The target was a DUF192 domain-containing protein from Actinomycetota.

Target sequence: MSWLVSEARVLASAESATTRTERRRGLLGRTGIEGAYVIDPCRWVHTVGMKFPIDVAFLDGDGVVVRTAQMPRHRVGLPMLRARSVIEAEAGAFARWGLCVGDTIEVRCDSTATTADQA

Starting minibinder sequence: NIVYSEAEKRAFLEYVVEKNPEFDLEYDFKKGQAVGTVVDGNYTVNVVTRIEKRGDEEYLVVDLSLARKGSKKALMSVTLDLNLDEYGIQ

Structure prediction before any mutation:
């Protein structure tokens, strides 16, 4: 189980897409998602064929949110050349979590976080 | 035939992204591409995006065309090719 964390505050649960197949598919085929979907590397997002609208955040190589957008279905984003990764969520989720441009976001794994909890 | 460096093309795309508050373009299912227009003062930038397969690889191809508002004559046109294996997509 992974989590989005900003300055020691847990924002949401997270899933990660790290294989080429997972990055290419994204959330396509799903009817929703409860937490965040993290795609790394990723600099371009589309919603063609998706079943629900999403919130999208682009993060640079330091994990800083450089742009957010809410995307309806069947749209194609402009590529964000300075981005390293993308966080996707159901539309409206970033507002509920307090995720904003300028935030530094980390993805923490429970097994790693549990082990490091003693530090 | 003006040839722009990759750095110049990237700077132009970054400018277009910064000026476009909507961020995204409507997809045309019939043509298999997305087209939009970004306006900055008396200028417009027409944006066309599509996917091209090149062997076993796929590329996002972005065409940007700058013109004066209301004019059909391009002042500047560039194409960026972004390899989707180096560059994730959703």
């Amino acid at each position: 189980m992974s989590w989005l964390v900003s300055e020691a505050r847990v924002l949401a649960s997270a899933e990660s897409a790290t294989t080429r197949t997972e990055r290419r598919r994204g959330l396509l085929g799903r009817t929703g998602i409860e937490g965040a979907y993290v795609i790394d590397p990723c600099r371009w997002v589309h919603t063609v064929g998706m079943k629900f609208p999403i919130d999208v955040a682009f993060l640079d190589g330091d994990g800083v949110v450089v742009r957010t957008a809410q995307m309806p279905r069947h749209r194609v984003g402009l590529p964000m050349l300075r981005a390293r990764s993308v966080i996707e969520a159901e539309a409206g989720a970033f507002a509920r979590w307090g995720l904003c441009v300028g935030d530094t976001i980390e993805v923490r794994c429970d097994s790693t976080a549990t082990t490091a909890d003693q530090a | 035939n003006i040839v722009y460096s990759e750095a110049e093309k990237r700077a132009f795309l970054e400018y277009v992204v910064e000026k476009n508050p909507e961020f995204d373009l409507e997809y045309d299912f019939k043509k298999g591409q997305a087209v939009g227009t970004v306006v900055d003062g008396n200028y417009t930038v027409n944006v066309v995006t599509r996917i091209e397969k090149r062997g076993d690889e796929e590329y996002l191809v972005v065409d940007l065309s700058l013109a004066r508002k209301g004019s059909k004559k391009a002042l500047m046109s560039v194409t960026l090719d972004l390899n989707l294996d180096e560059y994730g997509i959703q």

All structures and binding outcomes here were computed, and none was measured in an experiment.

## Design 1: E58Q

Relative to the starting design, E58Q was predicted to be neutral for binding. In the binder's fourth strand, Glu58 had formed a salt bridge with target Arg24, whereas the uncharged glutamine simply rested against it. The charge pair apparently added little, and the starting design was retained.

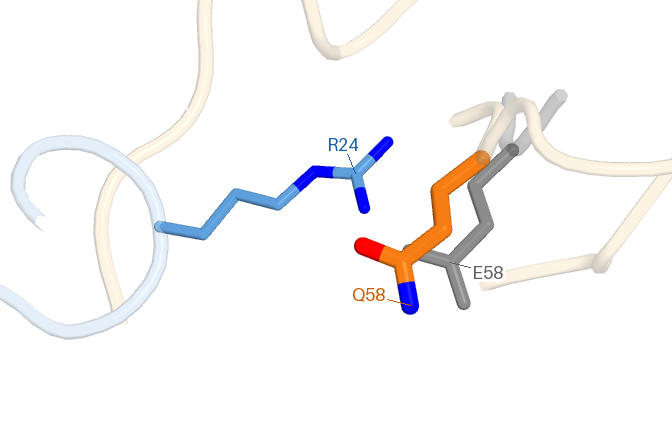
E58Q beside target Arg24, with the old side chain in gray, the new one in orange and the target in blue. The close-ups each come from a single predicted structure, whose polar contacts are dashed; the discussion ignores those that don't recur across predictions.

## Design 2: G88V

The predicted effect of G88V on binding was positive, making this the best design so far. Gly88, in the binder's C-terminal loop, had grazed target Pro41 through Trp44. Valine only brushed Arg43, while binder Ile89 lost contact with target Arg24 and Trp44, and binder Gln90 with target Ile39. These contacts did not explain the gain, although valine may have restrained a flexible tail.

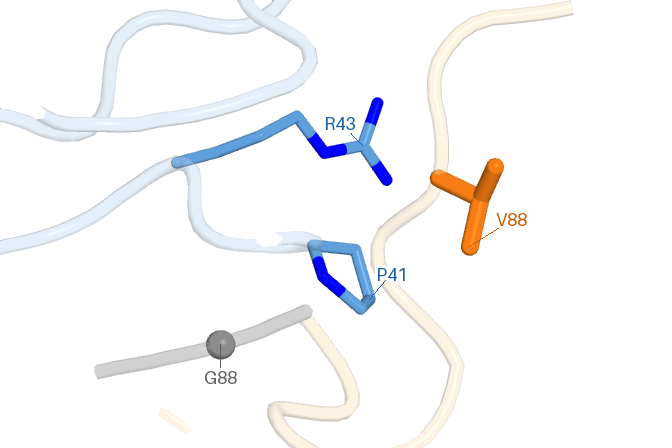
G88V near target Pro41 and Arg43, with the old binder laid onto the new pose.

## Design 3: D24I

Compared with the best design so far, D24I gave equivalent predicted binding and was not kept. Asp24, in the binder's first strand, had lain against target Met71 and Arg75, making a salt bridge and a backbone hydrogen bond with the arginine. Isoleucine preserved only the packing, which suggested that the polar links were dispensable in this setting.

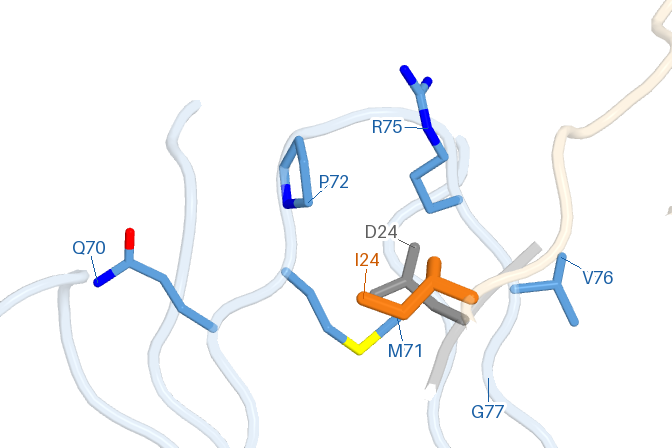
D24I with target Met71, Arg75 and their neighbors.

## Design 4: D24H

D24H was likely, by prediction, to be neutral relative to the best design so far, so aspartate stayed. Histidine also gave up the polar links to target Arg75, while touching Met71, Pro72 and Arg75. Nearby, binder Glu26 gained a salt bridge to that arginine, possibly compensating.

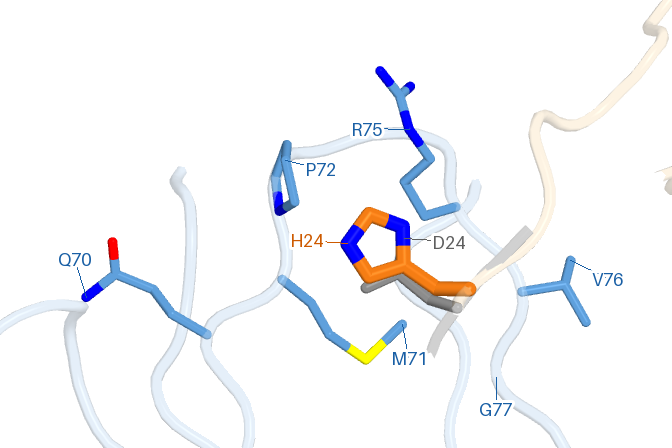
D24H beside target Met71, Pro72 and Arg75.

## Design 5: I89P

The computed effect of I89P on binding was neutral, and the replacement was set aside. Ile89 in the binder's tail had leaned on target Arg43, whereas proline found no lasting contact. That packing therefore seemed to contribute little.

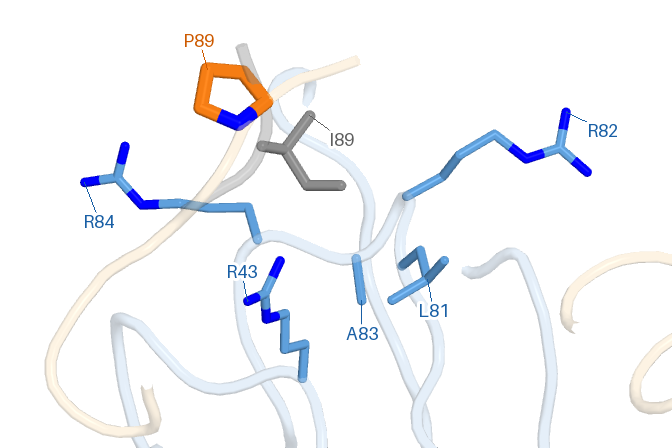
I89P near target Arg43, Leu81 and Arg82.

## Design 6: E26Q

Set against the best design so far, E26Q was predicted to bind about equally well and was not adopted. Glu26, in the binder's first strand, had only skimmed target His74 and Arg75, and glutamine skimmed Arg75 alone. With so little contact, removing the charge probably cost little.

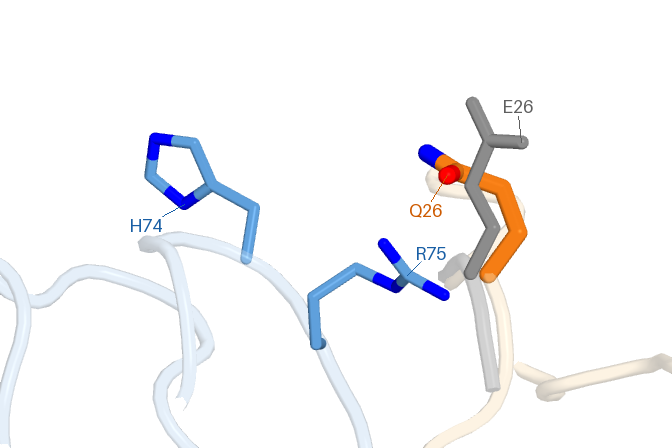
E26Q beside target His74 and Arg75.

## Design 7: L25F

Relative to the best design so far, L25F was predicted to benefit binding, and it was carried forward with G88V. In the binder's first strand, both residues made a backbone-to-backbone hydrogen bond with target Val76 and packed against Leu78. The larger aromatic ring may have covered this hydrophobic surface more fully. Elsewhere, binder Glu26 settled against target Arg75, and binder Tyr87 gained a backbone hydrogen bond with target Arg43.

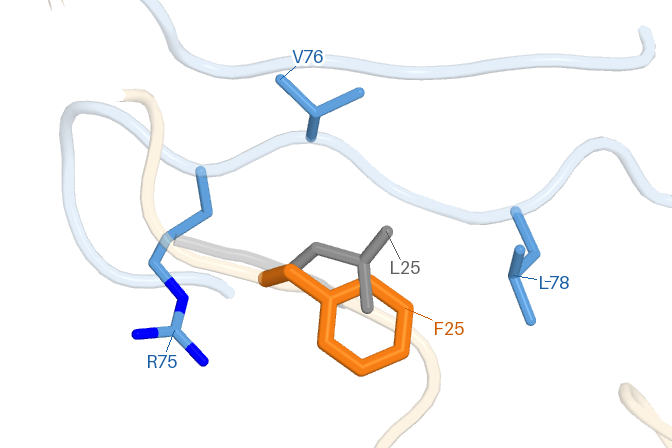
L25F with target Arg75, Val76 and Leu78.

## Design 8: F25T

The modeled effect of F25T on binding was negative, so phenylalanine stayed. Threonine maintained the backbone bond to target Val76 but lost the packing against Leu78, probably being too short and polar for it. New contacts from binder Asp85 to target Arg20 and binder Val88 to target Arg43 evidently did not make up the difference.

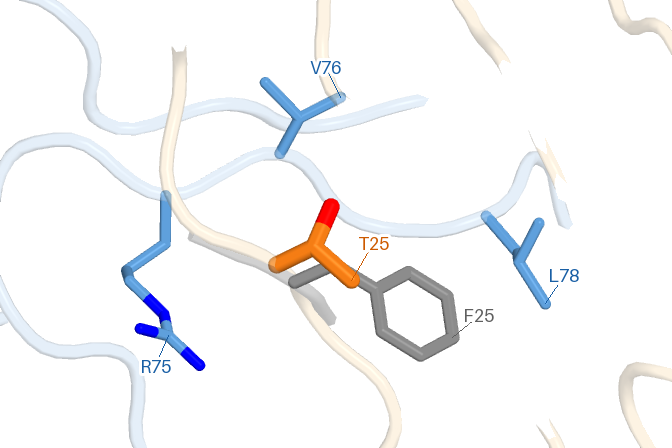
F25T with target Arg75, Val76 and Leu78.

## Design 9: F23Q

F23Q came out level with the best design so far in predicted binding and was not kept. Phe23, in the loop before the binder's first strand, had touched target Phe58, Arg67, Ala69, Gly77 and Leu78, also bonding to the Leu78 backbone. Glutamine retained only the Arg67 and Ala69 contacts, and binder Glu14 lost its salt bridge to target Arg82. A new hydrogen bond from glutamine to the backbone of target Thr68 may have offset these losses.

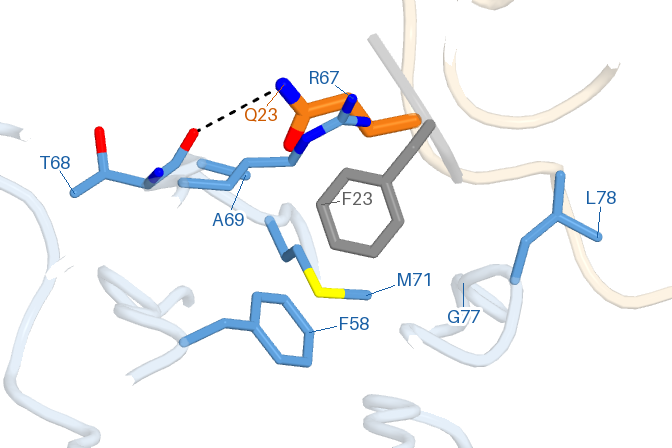
F23Q among target Phe58, Arg67, Thr68, Ala69 and Leu78.

## Design 10: D85Y

D85Y was expected to be highly detrimental to binding relative to the best design so far, and was discarded. Asp85, in the binder's C-terminal loop, had formed salt bridges with Arg20 and Arg24 on a target helix. Tyrosine held no stable contact, and the binder adopted a different pose. The carboxylate had plausibly anchored the loop to this positively charged patch.

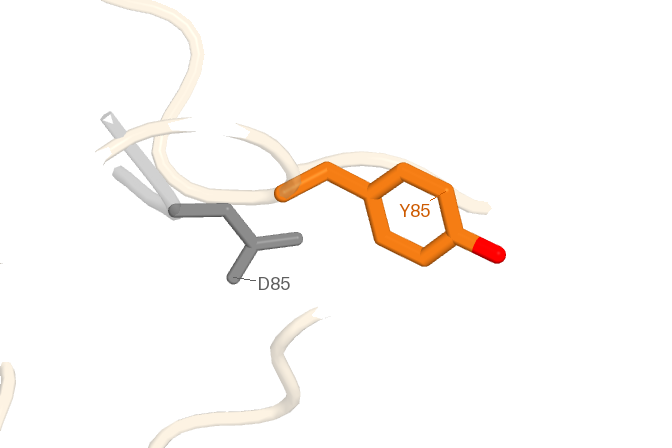
D85Y, with the old binder laid onto the new pose.

## Design 11: V17W

The predicted effect of V17W on binding was negative, and valine remained. From the binder's first helix, Val17 had contacted target Leu78 and Met80, with a backbone hydrogen bond to Arg67. Tryptophan traded that bond for one to the target's Pro79 backbone and added packing against Phe58, Arg67 and Pro79. However, binder Phe23 lost its packing with target Arg67 and Leu78, suggesting that the bulky ring gained contacts at a neighbor's expense.

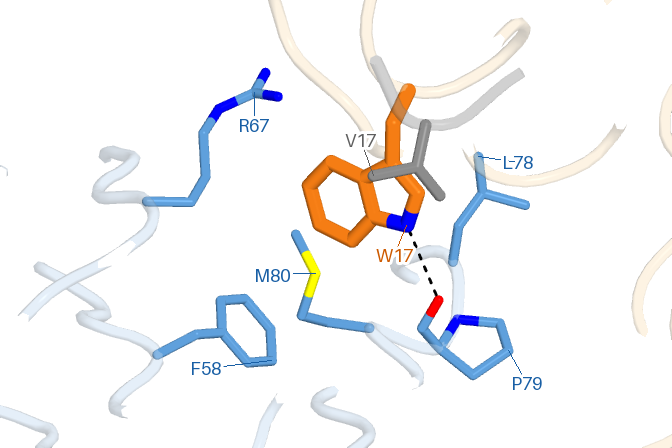
V17W among target Phe58, Arg67, Leu78, Pro79 and Met80.

## Design 12: Y27R

Against the best design so far, Y27R was far worse in predicted binding and was dropped. Tyr27, in the loop after the binder's first strand, had rested on target Val48 and Val76 and paired its backbone with His74. The arginine design could not be placed reliably on the target, so its contacts were unknown. A positive charge may have been ill suited to those nonpolar valines.

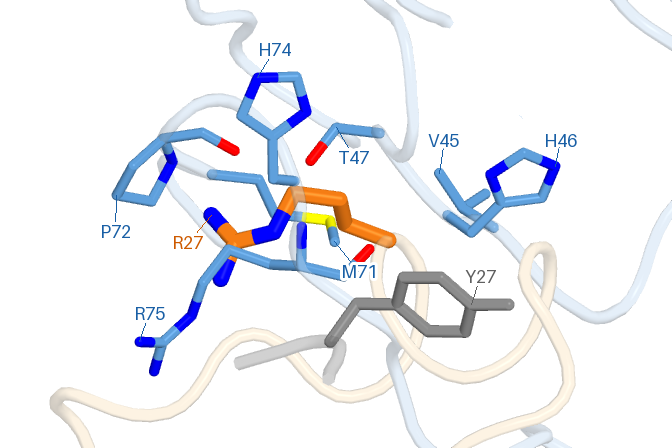
Y27R laid onto the earlier pose, near target His46, His74 and Arg75.

## Design 13: L60F

Relative to the best design so far, L60F was predicted to harm binding severely, so leucine stayed. Leu60, in the binder's fourth strand, had nestled against target Trp44 and Pro79. Phenylalanine kept both and reached Val76, but binder Val17 and Asn20 lost their backbone hydrogen bonds to target Arg67, and binder Phe23 its packing with target Leu78. The extra bulk may have disturbed the fit across the interface.

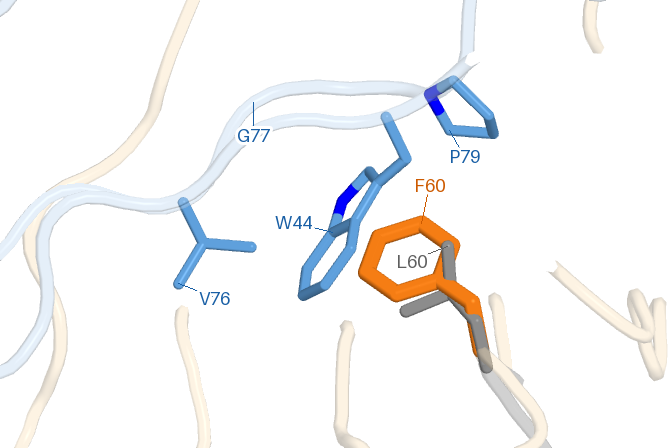
L60F beside target Trp44, Val76 and Pro79.

## Design 14: D24Q

The computed effect of D24Q on binding was negative, and it was not adopted. Glutamine still touched target Met71 and Arg75 but lacked aspartate's polar links to the arginine. That alone could not explain the result, since isoleucine and histidine had lost the same links without penalty, albeit before L25F. Lost contacts from binder Phe23, Glu26 and Tyr87 to target Gly77, Arg75 and Arg43, respectively, may have mattered.

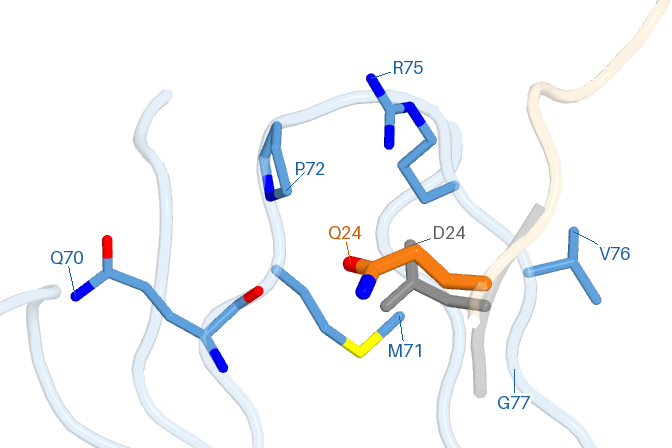
D24Q with target Met71, Arg75 and Gly77.

## Design 15: A34R

A34R fell far below the best design so far in predicted binding and was rejected. In the binder's second strand, alanine and arginine both touched target Val76, but binder Tyr87 lost its hold on target Arg43, and binder Phe23 parted from target Gly77. A long, charged side chain probably fitted poorly where a methyl group had met a hydrophobic surface.

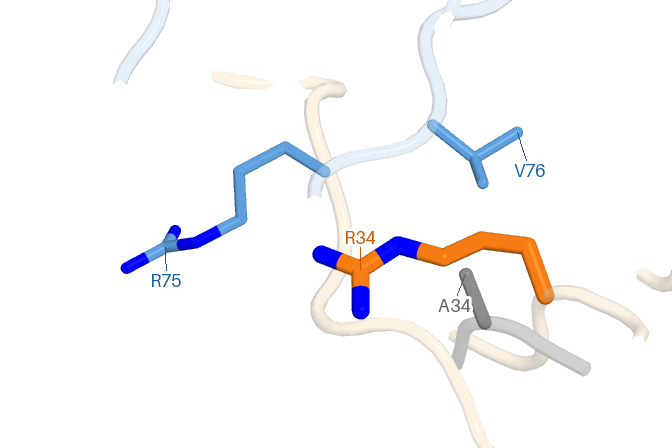
A34R beside target Arg75 and Val76.

## Design 16: F25I

F25I was expected to be strongly detrimental to binding relative to the best design so far, and was not kept. Like threonine, isoleucine preserved the backbone bond to target Val76 but lost Leu78, and the salt bridge from binder Glu14 to target Arg82 also disappeared. Hydrophobicity alone thus seemed insufficient: leucine and phenylalanine reached target Leu78, whereas both beta-branched residues missed it.

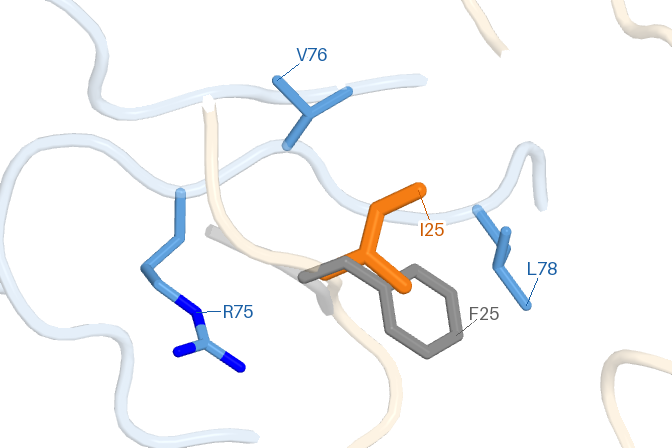
F25I with target Arg75, Val76 and Leu78.

## Design 17: Y87L

The predicted effect of Y87L on binding was positive, and the replacement was kept. Tyr87, in the binder's C-terminal loop, had lain against target Arg43 and Leu81. Leucine preserved the packing and backbone hydrogen bond with Arg43 but exchanged Leu81 for target Trp44. The smaller aliphatic side chain may have fitted more comfortably beside that indole ring.

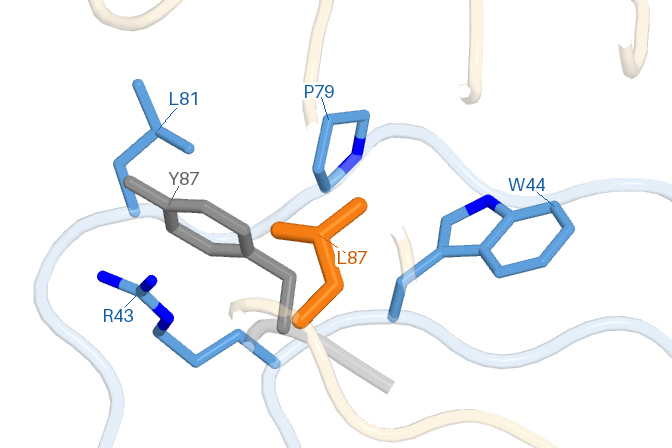
Y87L among target Arg43, Trp44, Pro79 and Leu81.

## What the predictions favored

The best design overall combined L25F, Y87L and G88V, and was predicted to bind far better than the starting design.

Final sequence: NIVYSEAEKRAFLEYVVEKNPEFDFEYDFKKGQAVGTVVDGNYTVNVVTRIEKRGDEEYLVVDLSLARKGSKKALMSVTLDLNLDELVIQ

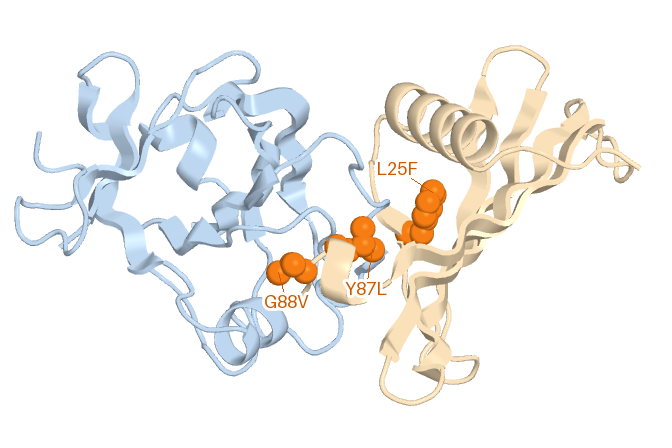
The final complex, with the target in pale blue, the binder in pale orange and the side chains changed by L25F, Y87L and G88V as orange spheres.

The predictions favored a binder that paired its backbone with target His74 and Val76 and covered the nearby hydrophobic surface with closely fitting side chains. On the binder, this meant phenylalanine at position 25 against target Leu78, tyrosine at 27 over target Val48 and Val76, a small residue at 34, and moderately sized aliphatic residues at 17 and 60. In the binder's tail, they favored an acidic residue at 85 facing the target's helical arginines, leucine at 87 against target Arg43 and Trp44, and valine over glycine at 88.

Binder positions 23, 26, 58 and 89 each tolerated the replacement tried, while 24 accepted isoleucine or histidine but, in a later design, not glutamine. The predictions disfavored beta-branched residues at 25, arginine at 27 or 34, tyrosine in place of the charge at 85, and bulky aromatics at 17 or 60, even when those rings touched more of the target.